# Designing a minibinder against an Acinetobacter barstar family protein

The target, an Acinetobacter barstar family protein or possibly one domain of it: MNEFEKDCWLKVAYKVNCNQHINENISKVSHIILDGNYIHSENDLYCYIGEQVCGILGYMGYSTSALSECLTEENLRPICRPLNITWKNFKSSELNFNCLDDLNYLVELLKEDAILKIQI

The starting design, a 93-residue minibinder: SPSYVELAELIIGRLRERASEFRGVDSARATANSVAEEVLREVGDNEENRFKARRIVDMIVDVYAILSIERGKLPDPNEALEIARARIRRRFG

Predicted complex (target, then binder):
Amino acid sequence: MNEFEKDCWLKVAYKVNCNQHINENISKVSHIILDGNYIHSENDLYCYIGEQVCGILGYMGYSTSALSECLTEENLRPICRPLNITWKNFKSSELNFNCLDDLNYLVELLKEDAILKIQI
Amino acid sequence: SPSYVELAELIIGRLRERASEFRGVDSARATANSVAEEVLREVGDNEENRFKARRIVDMIVDVYAILSIERGKLPDPNEALEIARARIRRRFG
């Protein structure tokens, strides 16, 4: 998907999830693995995390603030908090990210809002 | 160096004076970034303060954007500022 298609997907995922009040019967996720070969932009990260936690049309935010809220607010998403995140192949993300300053910001945000392990 | 709550009070306080510049998400972000740069010059422009300021701006703009989407019209900027302020104080206070 190009960046426009990823943005549209995230808006649809938001709409599907924004009126749901009951996710208590859903098994909670405690650990996810991000593959840096597929994460080269903010939107890649949002789409990837959403699918890892919630499956197809899964939502864990479409902005940095929304991601932070999903990671930290109790009972908002079906995760154990703090979520454990392993970002493997991180060098690929670092070499190919569309804005390195945004990647660095996201890394620091995830360190603050979750448990992040980086594997090169 | 200032806490998240201290930085937010400075940034939001100044943004209340410039609420009329919030004419959509792009202008809200531009105005909030401008205020954040002013505050950074006063409290110390270092990586820690820049990171916190960026998180505060993102939260303000996201609240404004979400309210715009939910209501189908631009919200009162002061309402978005107070919601963002409360969120920051709850999270980081």

The site is mostly helical. It includes the target's acidic Glu69, Glu73, Asp102, Glu112 and Asp113, the small polar Ser63, Thr64, Ser65 and Ser68, and the larger Tyr14, Tyr62, Tyr105 and Leu109. The binder meets it mainly through helices 3 and 4.

Every structure here, and every verdict on binding, is computed rather than measured. Replacements are always in the binder, and each variant is built on and compared with the parent, the best design so far.

1. Q: In what direction, if any, would Tyr4Phe with Val61Ile move predicted binding? A: Downward. Tyr4, in helix 1, hydrogen-bonds to the target's Glu112 and packs against it, whereas phenylalanine lacks the hydroxyl and only grazes it. Position 61, in helix 3, makes no lasting target contact either way. Nearby, the binder's Phe51 gains contact with Glu112 and its Arg55 loses the target's Leu109. The missing polar partner for Glu112 is a plausible cause, though Val61Ile may contribute.

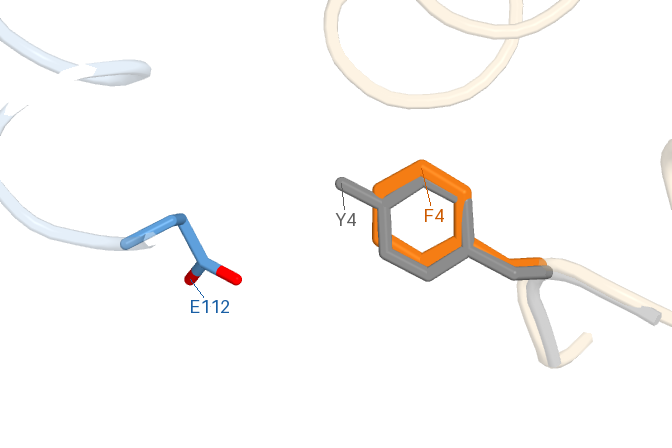
Tyr4Phe beside the target's Glu112, with the old side chain gray, the new one orange and target residues blue. Dashes in these pictures mark polar contacts in a single prediction; only those that persist from model to model count as bonds in the text.

2. Q: In the model, do Asp58Tyr and Asp62Ser tighten or loosen the complex? A: They loosen it greatly, leaving no reliable pose. In the parent's helix 3, Asp58 hydrogen-bonds to the target's Thr64 and Tyr105, while Asp62 bonds to Ser63 and rests against Ser65. Carboxylates are good acceptors for such hydroxyls. Tyrosine may be too bulky here, or serine too short.

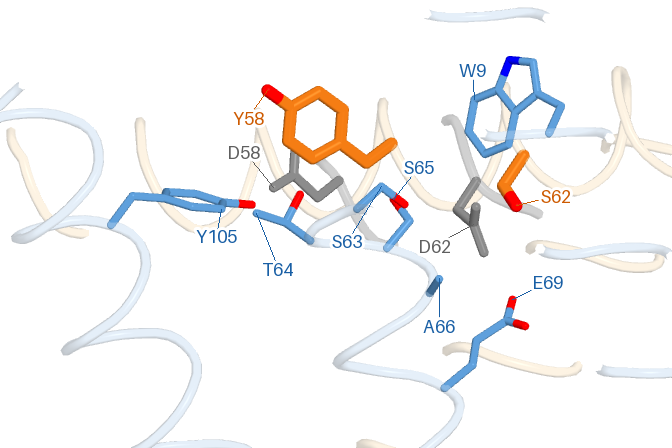
Asp58Tyr and Asp62Ser, with target residues including Ser63, Thr64, Ser65 and Tyr105.

3. Q: How is the Ile66Thr variant predicted to bind compared with the parent? A: More tightly. Ile66, in helix 3, only brushes the target's Tyr14 and Tyr62. Threonine keeps the branched shape but adds a hydroxyl, and it packs against Tyr14 and hydrogen-bonds to Tyr62. The binder's Ile69 also gains contact with the target's Lys11 and Tyr62, and a backbone hydrogen bond with Lys15. A small polar group seems to suit these tyrosines, and this variant becomes the parent.

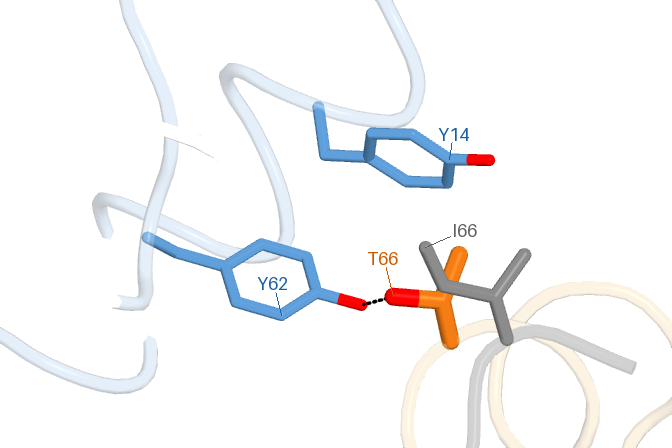
Ile66Thr with the target's Tyr14 and Tyr62.

4. Q: How would modelled binding shift if the binder took on Arg55Glu and Arg87Gln? A: It would likely weaken sharply, and no dependable pose emerges. Arg55, in helix 3, forms salt bridges with the target's Glu112 and Asp113, hydrogen-bonds to Ser68, makes a backbone bond with Tyr105, and lies against Tyr105 and Leu109. Arg87, in helix 4, pairs with the target's Glu69. Glutamate would face like charges, and neutral glutamine cannot form a salt bridge, so either could hurt.

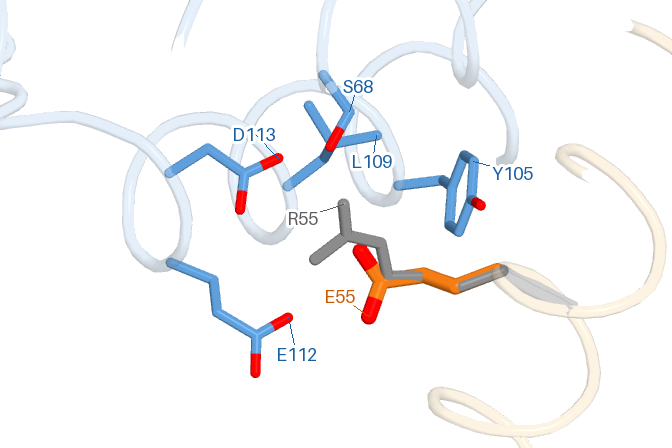
Arg55Glu laid onto the parent's pose, with the target's Ser68, Tyr105, Leu109, Glu112 and Asp113.

5. Q: Do Arg55Glu, Arg87Glu and Arg91Tyr together improve, impair or maintain predicted binding? A: They impair it severely, and the model cannot place the binder with confidence. Positions 55 and 87 now both carry acids where the parent pairs with target acids. Helix 4 also gives up Arg91, which bridges to the target's Asp113 and leans on Thr72. Charge repulsion is a likely explanation, though each replacement's share is unknown.

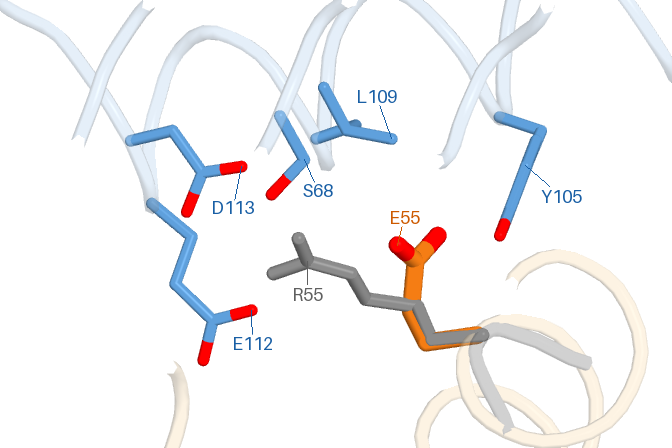
Arg55Glu overlaid on the parent's pose, near the target's Tyr105, Glu112 and Asp113.

6. Q: Suppose Ala65Ser were present. Would the model make this a poorer binder? A: No, about as good as before. Ala65, in helix 3, just reaches the target's Tyr62, and serine finds no regular partner. The binder's Ile69 loses its contacts with the target's Lys15 and Tyr62, and its Glu70 stops packing against Tyr14, apparently at little cost. The parent stays.

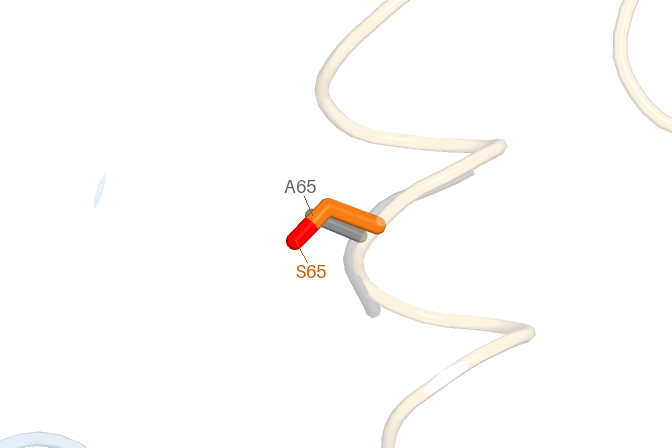
Ala65Ser, with no target residue close enough to be drawn.

7. Q: Which way, if at all, would Glu70Met and Arg90His move predicted binding? A: Steeply downward. Glu70, in helix 3, hydrogen-bonds to the target's Tyr14 and packs against it, while methionine scarcely reaches it. Arg90, in helix 4, forms a salt bridge with the target's Glu73, which the shorter, usually neutral histidine reduces to a hydrogen bond. The binder's Ile69 sheds the same contacts as in variant 6, so the weakened polar pairings are the likelier cause.

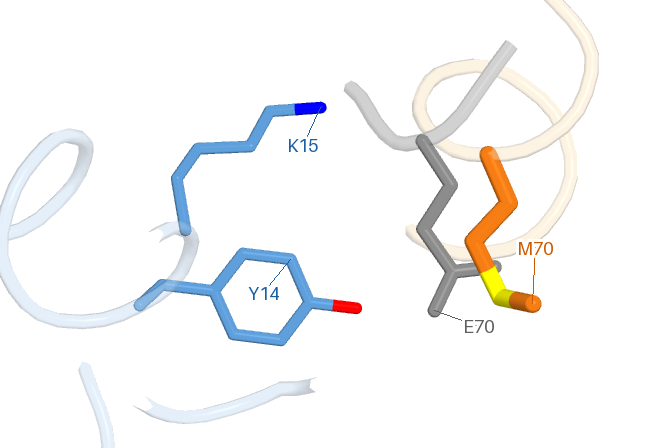
Glu70Met with the target's Tyr14 and Lys15.

8. Q: Is the computed complex tighter or looser with Arg54Met and Arg91Tyr? A: Much looser, with no trustworthy pose. Arg54, in helix 3, pairs with the target's Asp102 and packs against Tyr105. Methionine could plausibly do the packing but has no charge, and tyrosine cannot reproduce the salt bridge from Arg91 to the target's Asp113. Lost charge pairing may again be responsible.

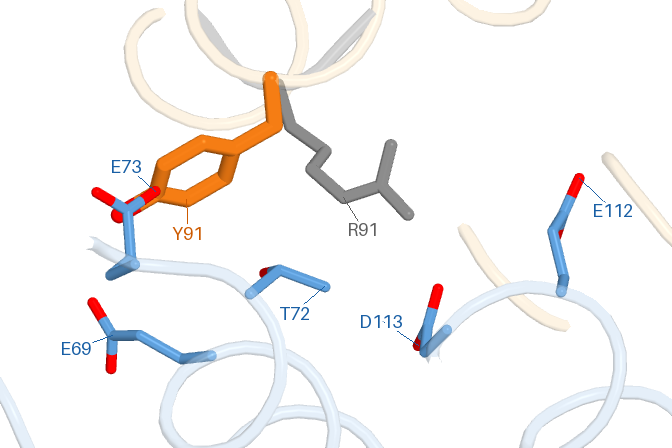
Arg91Tyr laid onto the parent's pose, with the target's Glu69, Thr72, Glu73, Glu112 and Asp113.

9. Q: How does the Arg55Tyr variant compare with the parent in predicted binding? A: It binds far more weakly. Tyrosine keeps the backbone hydrogen bond with the target's Tyr105 and settles against Ser65 and Ser68, but the salt bridges to Glu112 and Asp113 disappear. The binder's Tyr4, Asp58 and Asp62 also lose some contacts. This lone replacement shows that position 55 matters in itself, and suggests that ring packing cannot stand in for positive charge there.

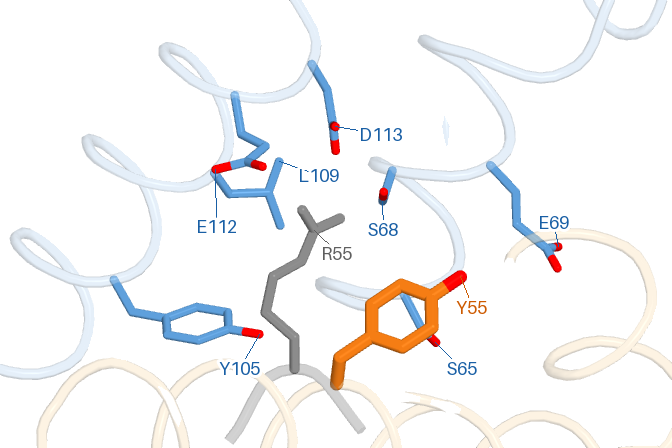
Arg55Tyr among target residues including Ser65, Ser68, Tyr105, Glu112 and Asp113.

10. Q: What shift in binding is expected from Ala30Glu, Met59Lys and Thr66Ile? A: Probably none. Position 30, in helix 2, stays out of the interface. In helix 3, Met59 only packs against the target's Ser65, whereas lysine hydrogen-bonds to it and forms a salt bridge with Glu69. Restoring Ile66 gives up the bond to the target's Tyr62 and the packing on Tyr14, and the binder's Ile69 loses its contacts too. Gain and loss may cancel, and the parent is retained.

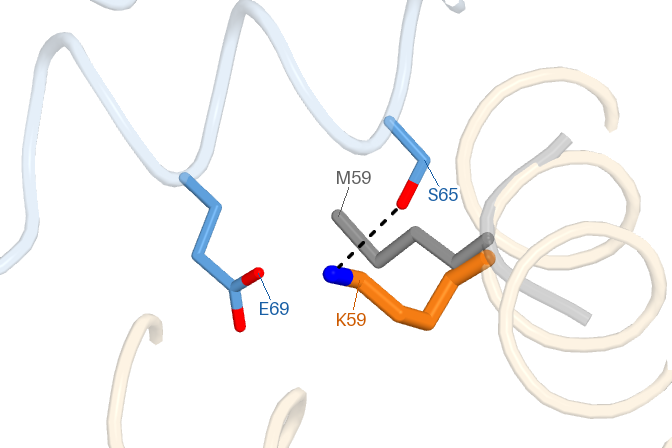
Met59Lys with the target's Ser65 and Glu69.

11. Q: Would Asp58Leu, Asp62Thr and Arg91Leu improve, impair or maintain modelled binding? A: They would impair it heavily, and no credible pose is found. Leucine cannot accept the hydrogen bonds Asp58 makes with the target's Thr64 and Tyr105. Threonine may not match Asp62, which bonds to the target's Ser63 and the backbone of Ser65. Leu91 has no charge to offer the target's Asp113. The result echoes variant 2 without singling out a position.

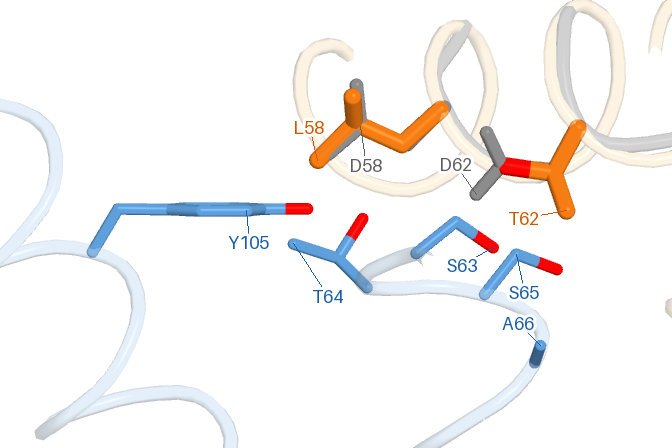
Asp58Leu and Asp62Thr laid onto the parent's pose, near the target's Ser63, Thr64, Ser65 and Tyr105.

12. Q: With Arg55Asn, Thr66Asp and Arg91Gln, would the predicted binder be poorer? A: Yes, much poorer, and its position on the target is uncertain. The amides at 55 and 91 can hydrogen-bond but cannot form salt bridges with the target's Glu112 or Asp113. Aspartate also puts a charge where Thr66 nestles against the target's Tyr14 and Tyr62. Polarity alone seems insufficient for the acidic patch, although Asp66 could share the blame.

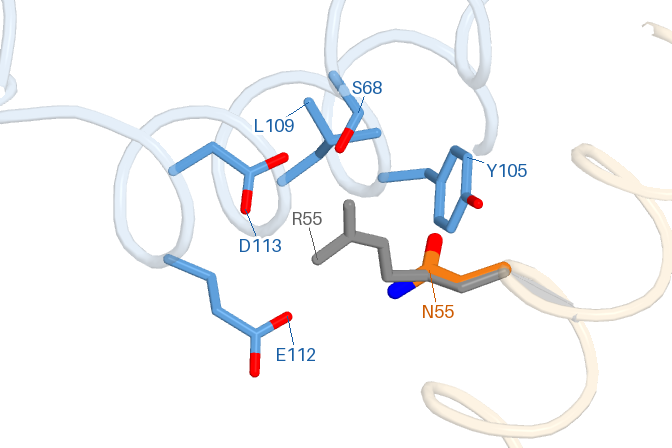
Arg55Asn laid onto the parent's pose, with the target's Ser68, Tyr105, Leu109, Glu112 and Asp113.

13. Q: In what direction would Phe51Trp and Arg54Tyr take computed binding? A: Far downward, with no convincing pose. Phe51, in helix 3, sits against the target's Tyr105, Glu108, Leu109 and Glu112, where tryptophan may be too large. Tyrosine at 54 cannot keep the salt bridge to the target's Asp102, a liability shared with the methionine of variant 8.

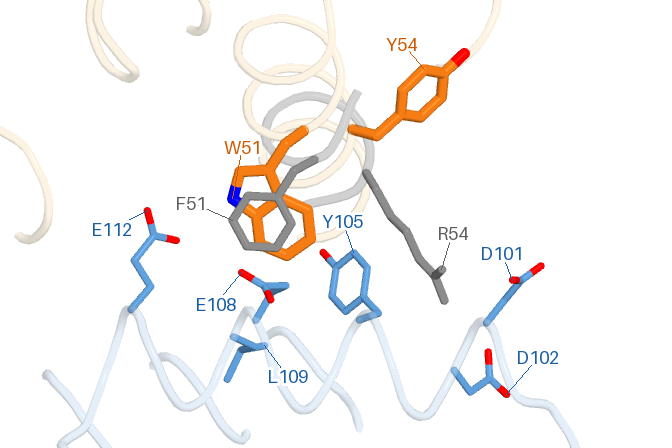
Phe51Trp and Arg54Tyr, with target residues including Asp102, Tyr105, Glu108 and Leu109.

14. Q: In the model, do Tyr4Arg and Asn78Asp tighten or loosen the complex? A: They tighten it. Arginine replaces the tyrosine's hydrogen bond and packing with a salt bridge to the target's Glu112. Position 78, in helix 4, has no persistent target contact before or after, and the binder's Ile69 again lets go of the target's Lys15 and Tyr62. The new charge pair is the most visible explanation, though Asp78 could act indirectly. Both replacements pass into the new parent.

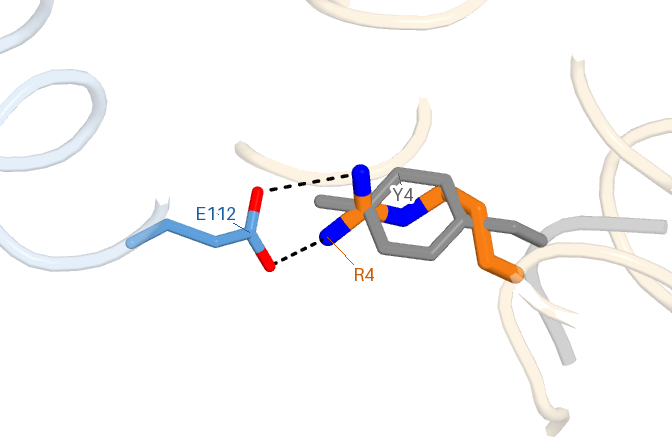
Tyr4Arg with the target's Glu112.

15. Q: How is a variant with Arg55Lys, Ile60Val and Ile69Leu expected to bind relative to the parent? A: More tightly. All three lie in helix 3. Lysine keeps the salt bridges to the target's Glu112 and Asp113 and the backbone bond with Tyr105, while dropping the Ser68 bond and arginine's packing. The binder's Asp58 loses Tyr105, and position 60 remains clear of the target. Where Ile69 only skims the target's Lys11 and Tyr62, leucine packs against Lys11, Tyr14, Lys15 and Tyr62 and makes a backbone bond with Lys15. That fuller fit may drive the gain while lysine preserves the charge. All three are carried forward.

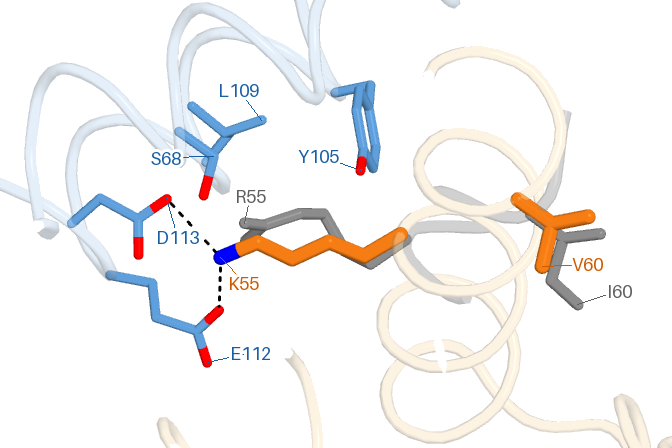
Arg55Lys and Ile60Val, with the target's Ser68, Tyr105, Leu109, Glu112 and Asp113.

16. Q: How would predicted binding shift with Arg4Lys, Asn46Thr and Ala65Ser? A: It would likely weaken. Lys4 still pairs with the target's Glu112, position 46 lies in a loop without steady target contact, and Ser65 grazes the target's Tyr62 as alanine does. The replaced residues' own contacts therefore do not explain the drop. Elsewhere, the binder's Phe51 loses the target's Leu109 and Glu112, and its Lys55 loses the backbone bond with Tyr105, which may reflect a shift in seating.

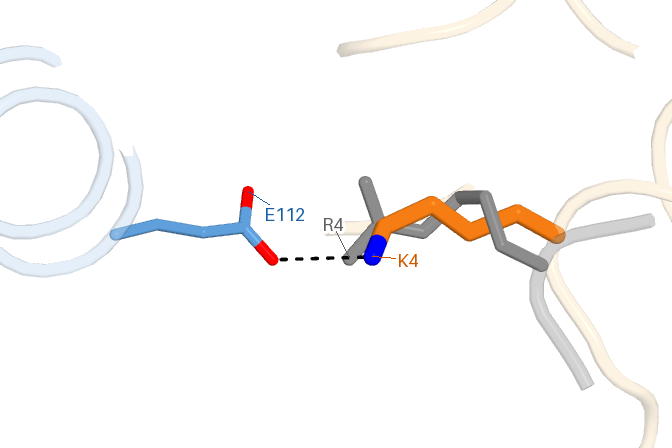
Arg4Lys with the target's Glu112.

The best design overall is variant 15, which carries Tyr4Arg, Arg55Lys, Ile60Val, Ile66Thr, Ile69Leu and Asn78Asp. It has a confidently modelled interface and is predicted to bind far better than the start.

Its sequence: SPSRVELAELIIGRLRERASEFRGVDSARATANSVAEEVLREVGDNEENRFKARKIVDMVVDVYATLSLERGKLPDPDEALEIARARIRRRFG

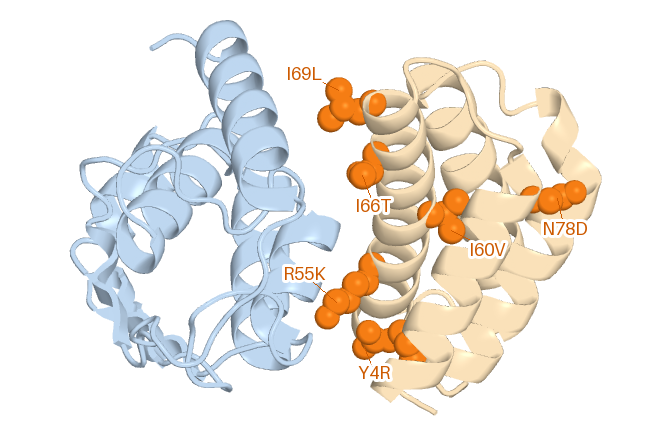
The final complex, with the target pale blue, the binder pale orange and the side chains that differ from the start as orange spheres.

What does this target want from a binder? Above all, the predictions favor positive charge facing its acids. Binder position 55 does well as arginine or lysine beside the target's Glu112 and Asp113. The best design also has arginines at 4, 54, 87 and 90, facing the target's Glu112, Asp102, Glu69 and Glu73. Its Arg91 ends up against the target's Ser68 and Thr72.

Between the charges, the predictions favor keeping the binder's Phe51 against the target's Tyr105 and Leu109, and its Asp58 and Asp62 as acceptors for Thr64 and Ser63. Around the target's Tyr14 and Tyr62, they favor a small hydroxyl-bearing threonine at 66, a well-packed leucine at 69 and a hydrogen-bonding glutamate at 70.

The modelled results argue against neutralizing or reversing the basic residues, replacing the aspartate pair, and crowding larger rings into helix 3. Only positions 55, 65 and 66 are tested alone, so the other preferences are inferred from combined replacements and their contacts.